Nanobody substitutions against the UPF0102 protein Dole_2298

The nanobody covers a helix face, a short stretch of strand and nearby loops, including the C-terminal tail, on the UPF0102 protein Dole_2298 from Desulfosudis oleivorans. All structures and outcomes here come from computation, not measurement.

Target sequence: MLNQRQQYGRQGEQAAERFLKKEGYTIVCRNYRTPVGEIDIIAKDKTTLAFVEVKARRTESYGSPRLSITKDKQRKITRAALWYLKDTGQAGARARFDVVIVQGRDNSVELIRNAFDANLAAS

Starting nanobody: QLQLVESGGGLVQAGGSMRLSCAASGFSVFSNVGWHRQAPGKQRELVAKILLTMITYDDSVKGRFTISRDNTKNTVYLQMNSLKVEDTAVYYCAAEDLLSDSIKVYWGQGTQVTVSS

Predicted starting complex, target first:
Amino acid sequence: MLNQRQQYGRQGEQAAERFLKKEGYTIVCRNYRTPVGEIDIIAKDKTTLAFVEVKARRTESYGSPRLSITKDKQRKITRAALWYLKDTGQAGARARFDVVIVQGRDNSVELIRNAFDANLAAS
Amino acid sequence: QLQLVESGGGLVQAGGSMRLSCAASGFSVFSNVGWHRQAPGKQRELVAKILLTMITYDDSVKGRFTISRDNTKNTVYLQMNSLKVEDTAVYYCAAEDLLSDSIKVYWGQGTQVTVSS
């Protein structure tokens, strides 16, 4: 049986998936896990692969930056995306990183396309 | 051990074009490869980077510079058009293997680009 946090996270991902389908995305994979990171949703927006991170916002959280994903998290998502592209032989595919923010109370959803670059900077 | 070799630098008049090359035997399609530059007295800054089909440019070079990769030659190029005096710097190639556990960035020796008015 899932604990309350796991159930809340699962509901947020289900809401994100429903919204993405309404926006014309085709869902390819959910909860893609690798030794170097994981991706909540892999989907196609037309011919582009979208690697989607789902963020749940609790109702008591106001005014915080909505797009804040740490550099460490961006690196993990990017590495997992490369793992997927290598495993599926899609090195030539167009790809991007999207974020979906789900409000916990009413399942309202905000989609942010191109939320971050493949951020493994030699810098 | 990965070694990077830059070439193509030199002297060019403002408004001109130049192409830099970065070659390494250890490049793969999954290498994150970038060009950085350092003007005298300034910090090294990112110019452009390429990872598979994902490309990023610094705002100061968008529309003028193009990064590309030829996987058959294990080479990444920086095509620089409409060059300005402000583009004068040492240009460095850098690479990172994203599928390795190592957090190691390999740097080339650099190539001087000088844009004269």
């Amino acid at each position: 049986m899932l604990n309350q946090r796991q159930q809340y996270g699962r509901q947020g991902e289900q809401a994100a998936e429903r919204f993405l389908k309404k926006e014309g995305y085709t869902i390819v994979c959910r909860n893609y896990r690798t030794p170097v990171g994981e991706i909540d949703i892999i989907a196609k927006d037309k011919t582009t692969l979208a690697f989607v991170e789902v963020k749940a916002r609790r109702t008591e959280s106001y005014g915080s930056p909505r797009l804040s994903i740490t550099k460490d998290k961006q690196r993990k998502i990017t590495r997992a995306a490369l793992w997927y592209l290598k495993d599926t032989g899609q090195a030539g595919a167009r790809a991007r990183f999207d974020v979906v923010i789900v409000q916990g109370r009413d399942n309202s959803v905000e989609l942010i396309r191109n939320a971050f670059d493949a951020n493994l900077a030699a810098s | 051990q990965l070694q990077l070799v830059e070439s193509g630098g030199g002297l060019v008049q403002a408004g001109g074009s130049m192409r830099l090359s970065c070659a390494a035997s250890g490049f793969s399609v999954f290498s994150n490869v970038g060009w950085h530059r350092q003007a005298p007295g300034k910090q090294r800054e990112l110019v452009a980077k390429i990872l598979l089909t994902m490309i990023t440019y610094d705002d100061s070079v968008k529309g003028r510079f193009t990064i590309s990769r030829d996987n058959t030659k294990n080479t990444v190029y920086l095509q620089m058009n409409s060059l300005k005096v402000e583009d004068t710097a040492v240009y460095y190639c850098a690479a990172e293997d994203l599928l390795s556990d190592s957090i190691k960035v390999y740097w080339g020796q650099g190539t001087q680009v000088t844009v004269s008015s």

Numbering is sequential along each chain, with no antibody scheme. Each round alters the reference, meaning the best nanobody so far.

1. Problem: What do F30→Y in CDR1 and E96→S in CDR3 do together?

Solution: Predicted affinity rises, and both are carried forward. Y30 keeps the phenylalanine's contacts with target K86 and A91 but leaves L82. E96 only grazes the target's tail, and S96 has no stable partner. These contacts do not explain the gain, and neither substitution can be credited alone.

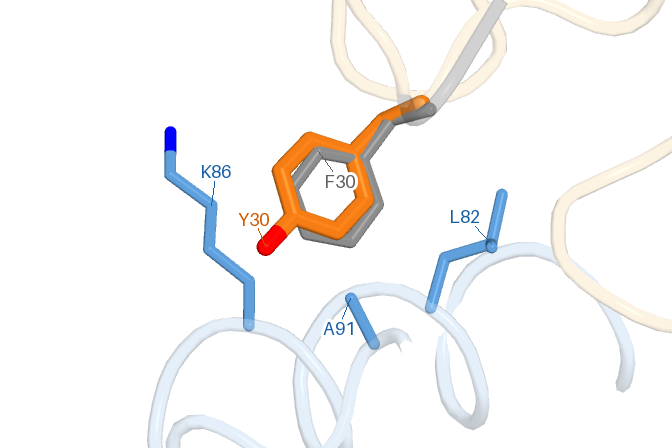
F30→Y, with the old side chain gray, the new one orange, and target L82, K86 and A91 blue. In every panel, a dashed line is a polar contact in that particular model; the discussion ignores those that don't recur across predictions.

2. Problem: How does the design respond to Y30→R with V105→L in CDR3?

Solution: Computed binding goes down sharply. In the reference, Y30 rests against target K86 and A91, and V105 against target A122. The variant cannot be placed reliably. Arginine beside a lysine may be repelled, but either substitution could be responsible.

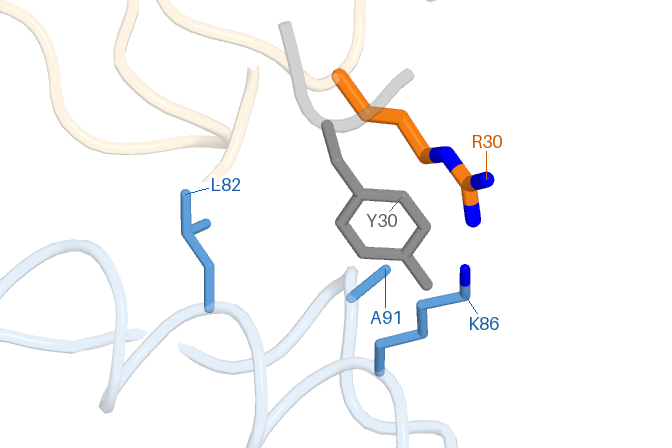
Y30→R, laid onto the reference pose beside target L82, K86 and A91.

3. Problem: What follows from S96→W?

Solution: It is predicted to be strongly deleterious. Serine has no lasting contact to lose, yet with tryptophan no dependable binding arrangement emerges. The large ring may be hard to accommodate near the target's tail in this reference.

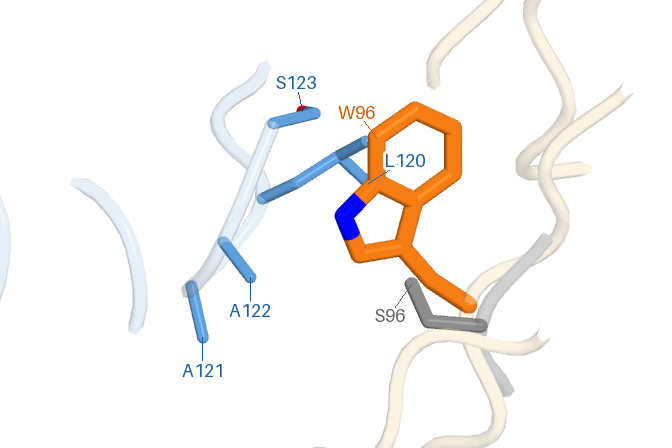
S96→W, overlaid on the reference pose near target L120, A121 and A122.

4. Problem: How does N32→L in CDR1 fare?

Solution: The modelled interaction gets stronger, and L32 joins the reference. Both side chains lie against target L120, but leucine offers it a nonpolar partner, probably easier to bury than an amide. Binder L51 also gains contact with target A118.

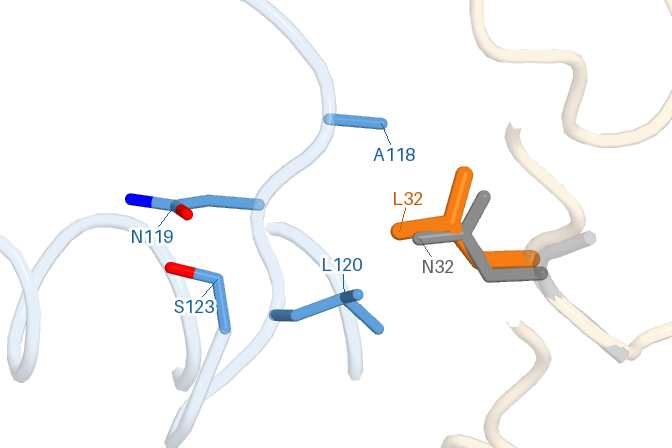
N32→L beside target A118, N119 and L120.

5. Problem: What is the effect of Y30→Q?

Solution: Predicted affinity falls steeply. Tyrosine lies against target K86 and A91, whereas the glutamine variant has no trustworthy placement. An aromatic ring plausibly covers the alanine and the lysine's hydrocarbon stem better than a flexible, polar side chain can.

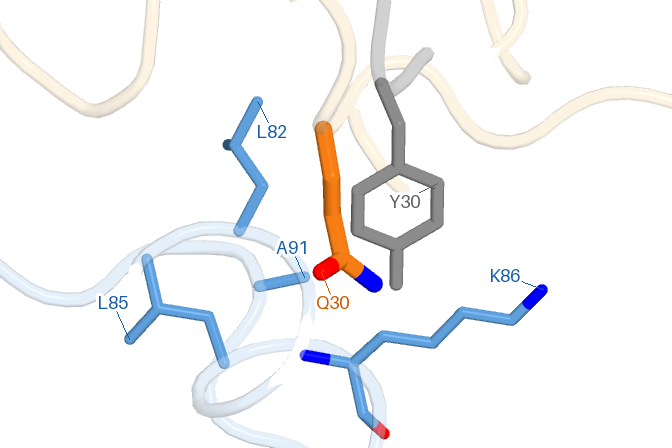
Y30→Q with target L82, L85, K86 and A91.

6. Problem: What happens with T53→Y in CDR2?

Solution: It is predicted to weaken binding greatly. Threonine fits against target G92 and A93 and hydrogen-bonds to the A93 backbone. Tyrosine retains only the G92 contact, and binder L52 loses target L85. Its hydroxyl probably sits too far out to replace threonine's.

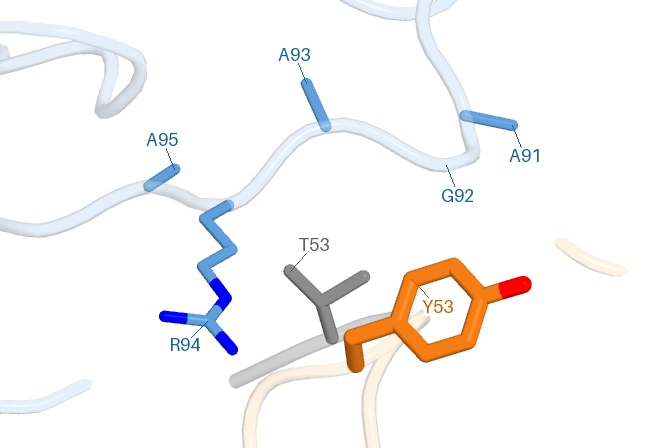
T53→Y at the target segment from A91 to A95.

7. Problem: What comes of pairing S96→W with L99→W in CDR3?

Solution: Computed binding goes down. Position 96, now touching target L120, adds A121. Position 99 keeps target W83 but trades L82 for K86. Binder L98 touches target R79 but loses its backbone hydrogen bond there. The added bulk may shift CDR3, though the two effects cannot be separated.

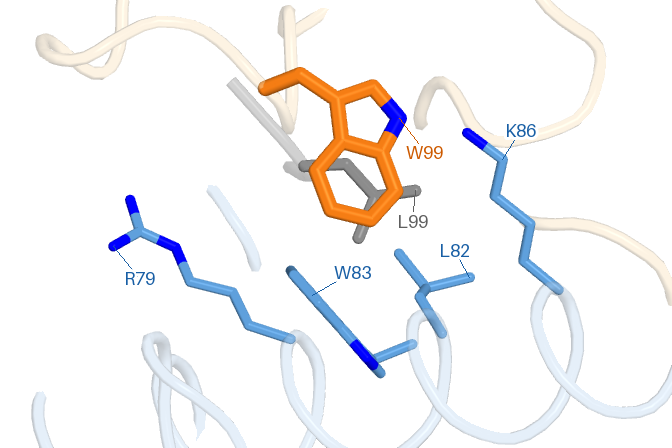
L99→W facing target R79, L82, W83 and K86.

8. Problem: How does I103→G in CDR3 affect the design?

Solution: It is predicted to be beneficial and is kept. Isoleucine leans on target R75 and R79, while glycine only brushes R75 and A121. Binder D101 gains a salt bridge to R79, and binder L32 reaches target A118 and N119, although binder L51 and L98 lose tail contacts. Removing the side chain may give the charges room to pair.

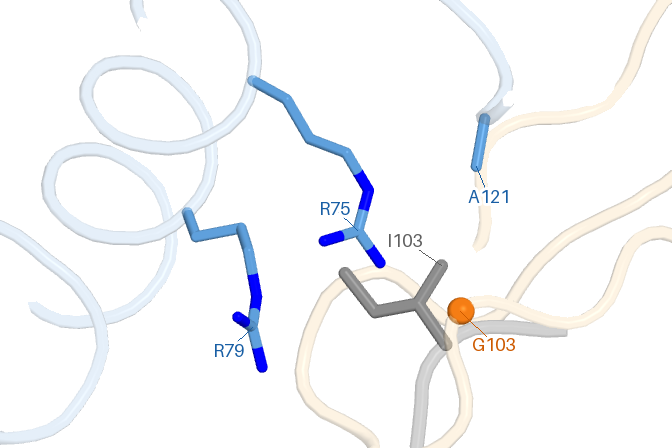
I103→G near target R75, R79 and A121.

9. Problem: What does G103→V do?

Solution: The modelled interaction gets weaker. Valine settles against target R79, much as isoleucine does, and binder D101 loses its salt bridge, while binder L51 regains target A118. This supports the idea that a branched side chain here obstructs the charge pair.

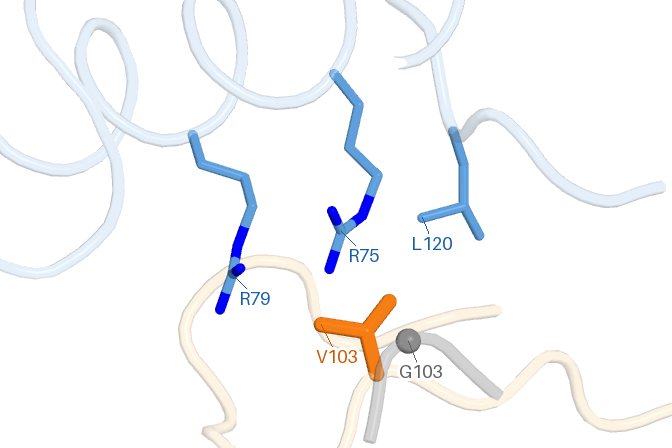
G103→V near target R75, R79 and L120.

10. Problem: How do Y30→H and, in CDR2, K49→Y fare together?

Solution: Predicted affinity falls a long way. In the reference, Y30 covers target K86 and A91, and K49 hydrogen-bonds to the backbone of target A118. The variant's position is too uncertain to reveal new contacts or show which substitution matters more.

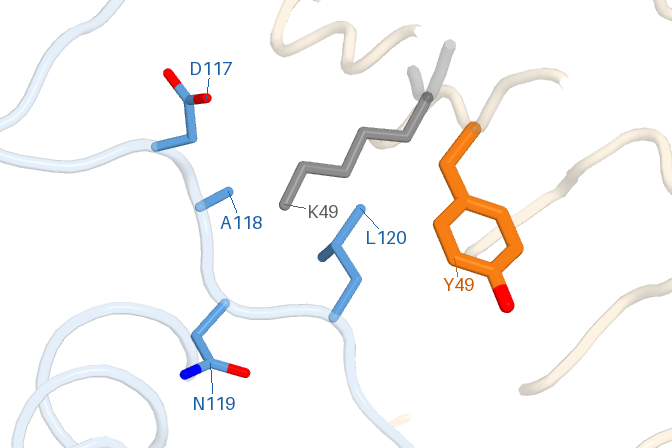
K49→Y beside target D117, A118, N119 and L120.

11. Problem: What is the result of L51→W in CDR2?

Solution: The modelled interaction gets much weaker. Leucine sits against target L82, and the tryptophan variant finds no convincing fit. Both residues are hydrophobic, so size or shape is the likelier cause.

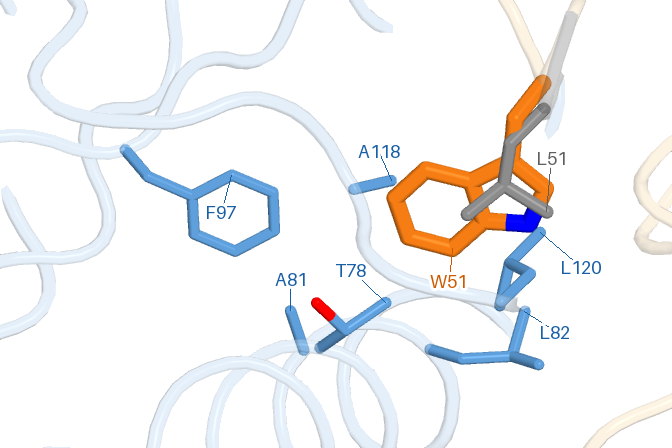
L51→W among target T78, L82, F97 and A118.

12. Problem: What happens when L52→Y in CDR2 accompanies D101→L in CDR3?

Solution: The pair is predicted to be highly deleterious. Y52 keeps target L85, leaves L82 and A91, and hydrogen-bonds to the backbones of Q90, G92 and A93. L101 touches target V36 in place of the R79 salt bridge. Binder L32 and V105 also lose tail contacts. The lost packing may outweigh the new bonds, but neither substitution is isolated.

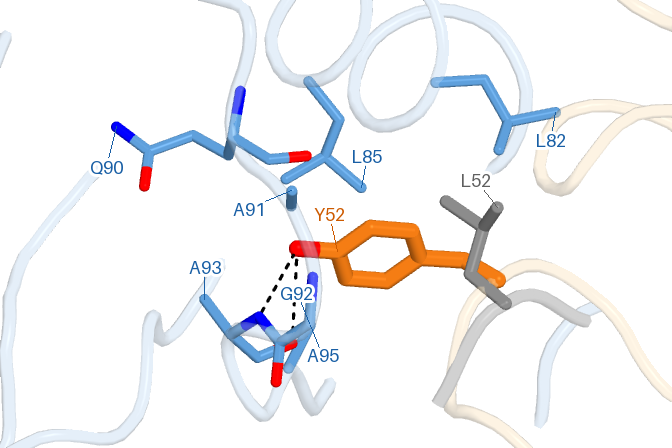
L52→Y with target L82, L85, Q90, G92 and A93.

13. Problem: How does the design respond to K49→E?

Solution: Computed binding goes down markedly. Lysine donates a hydrogen bond to the backbone of target A118, which glutamate cannot do, and E49 merely skims the tail. Binder L32 loses target A118 and N119, although binder M54 picks up A118. Repulsion from nearby target D117 may add to the cost.

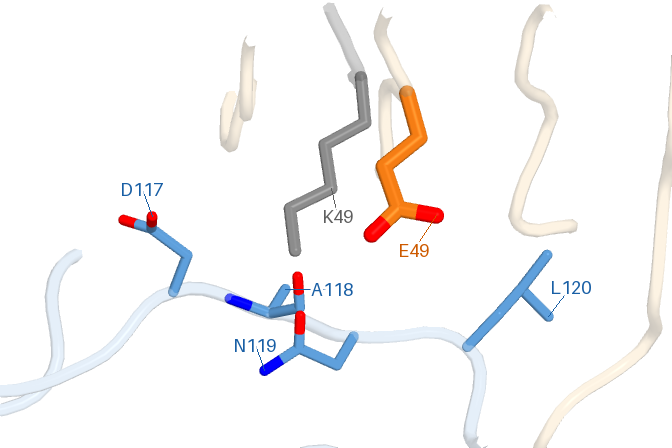
K49→E alongside target D117, A118, N119 and L120.

14. Problem: What follows from S100→M in CDR3?

Solution: It is predicted to be about neutral, and the reference keeps serine. The backbone hydrogen bond from S100 to target R79 disappears, methionine finds no steady partner, and binder L52 loses target L85. The contacts do not explain why this costs so little.

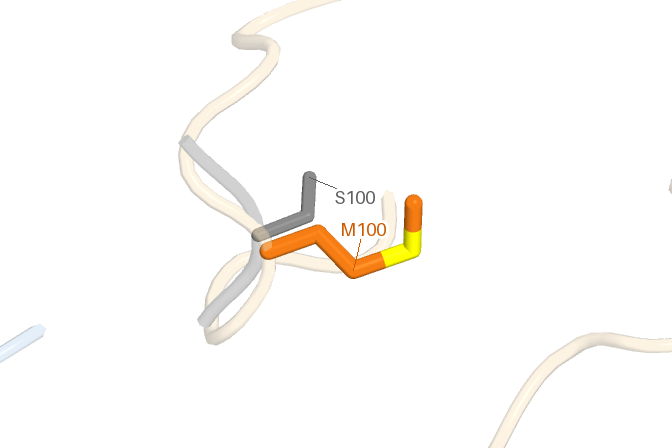
S100→M, with no target residue close enough to draw.

15. Problem: What do L32→N and, in CDR2, T56→S do together?

Solution: They are predicted to weaken binding. N32 keeps target L120 but loses A118 and N119, and S56 touches target D117 without threonine's hydrogen bond. Target L120 also exchanges binder V105 for K49. The result agrees with round 4, leaving the share of T56→S unknown.

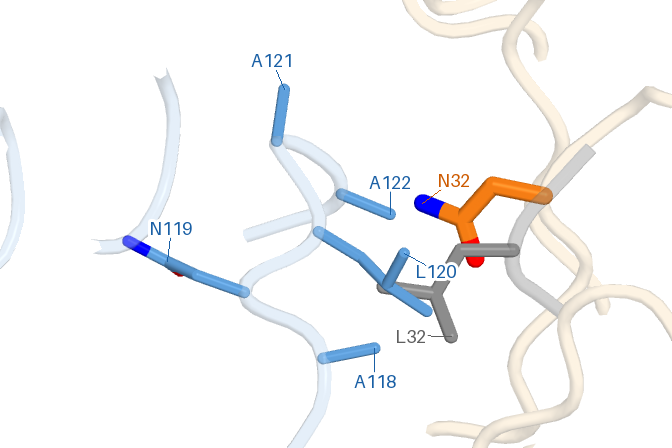
L32→N along the target tail from A118 to A122.

16. Problem: What is the effect of D101→N?

Solution: Predicted affinity is essentially unchanged, and D101 stays. Aspartate's salt bridge with target R79 gives way to a glancing contact. The bridge therefore seems to be worth little, so the benefit of G103 may instead come from backbone freedom or reduced crowding.

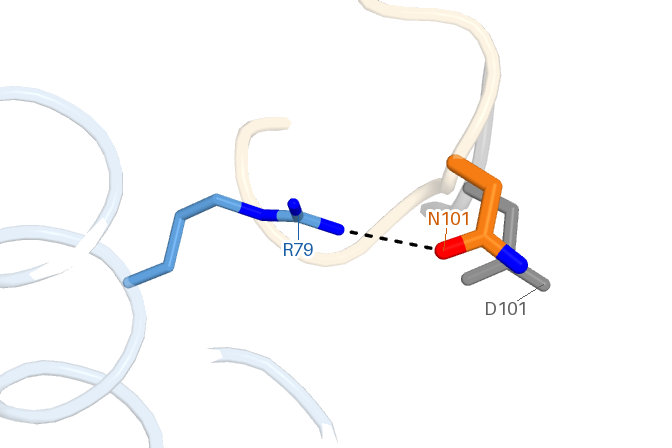
D101→N opposite target R79.

17. Problem: How does S96→E fare?

Solution: It is predicted to strengthen binding, and E96 enters the reference. Serine scarcely reaches target L120, whereas glutamate forms a salt bridge with R75 and a hydrogen bond to the A121 backbone. The starting design's glutamate makes neither, suggesting that its value depends on the substitutions around it.

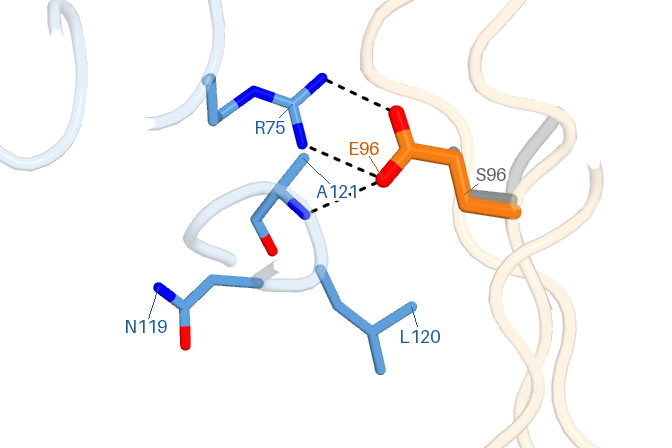
S96→E with target R75, N119, L120 and A121.

18. Problem: What does L99→Q do?

Solution: Predicted affinity falls. Leucine nestles against target L82 and W83, while glutamine only grazes K86. A polar amide appears to be a poor match for this hydrophobic side of the helix.

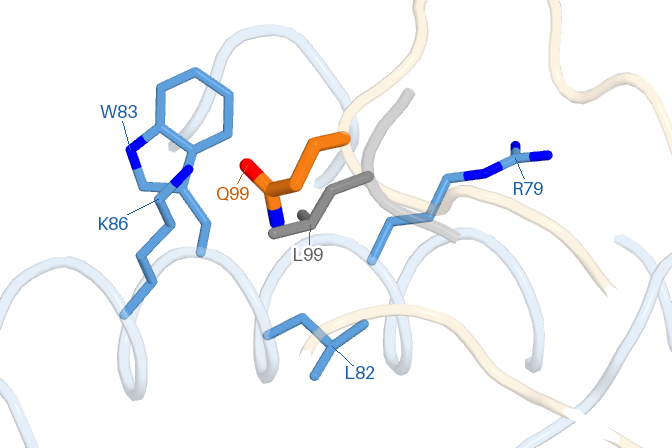
L99→Q facing target R79, L82, W83 and K86.

The best design overall is the reference from round 17, with far stronger predicted binding than the start and a confidently modelled interface. It carries F30→Y, N32→L and I103→G, with position 96 back at glutamate.

Final nanobody: QLQLVESGGGLVQAGGSMRLSCAASGFSVYSLVGWHRQAPGKQRELVAKILLTMITYDDSVKGRFTISRDNTKNTVYLQMNSLKVEDTAVYYCAAEDLLSDSGKVYWGQGTQVTVSS

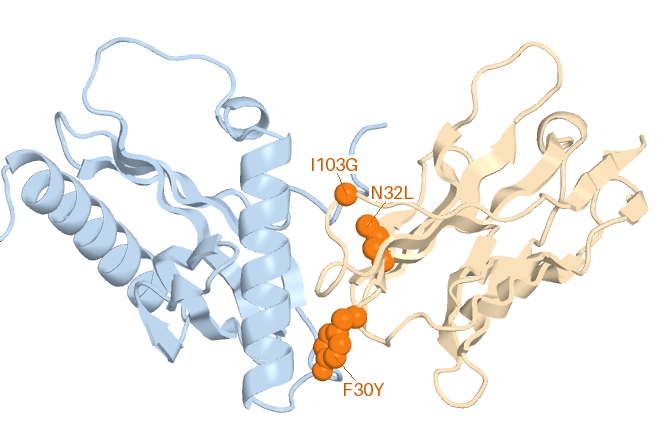
The final complex, with the target pale blue, the binder pale orange, and side chains that differ from the start as orange spheres.

Along the target helix, the predictions favor nonpolar side chains of moderate size: binder L51, L52, L98 and L99 gather around target L82, and L99 also covers W83. Tyrosine suits binder position 30, against target K86. In CDR2, compact T53 bonds to the backbone of target A93, while M54 lies on target A95 and F97.

At the target's tail, they favor binder L32 against L120, a donor such as binder K49 for the A118 backbone, and binder E96 linking A121 to R75. Binder T56 and V105 also contact the tail, though neither is tested alone. Glycine is preferred at binder position 103, and positions 100 and 101 each tolerate the single substitution tried.

The predictions argue against large rings at binder positions 51, 53 and 96, polar amides at 30, 32 and 99, a negative charge at 49, and branched side chains at 103.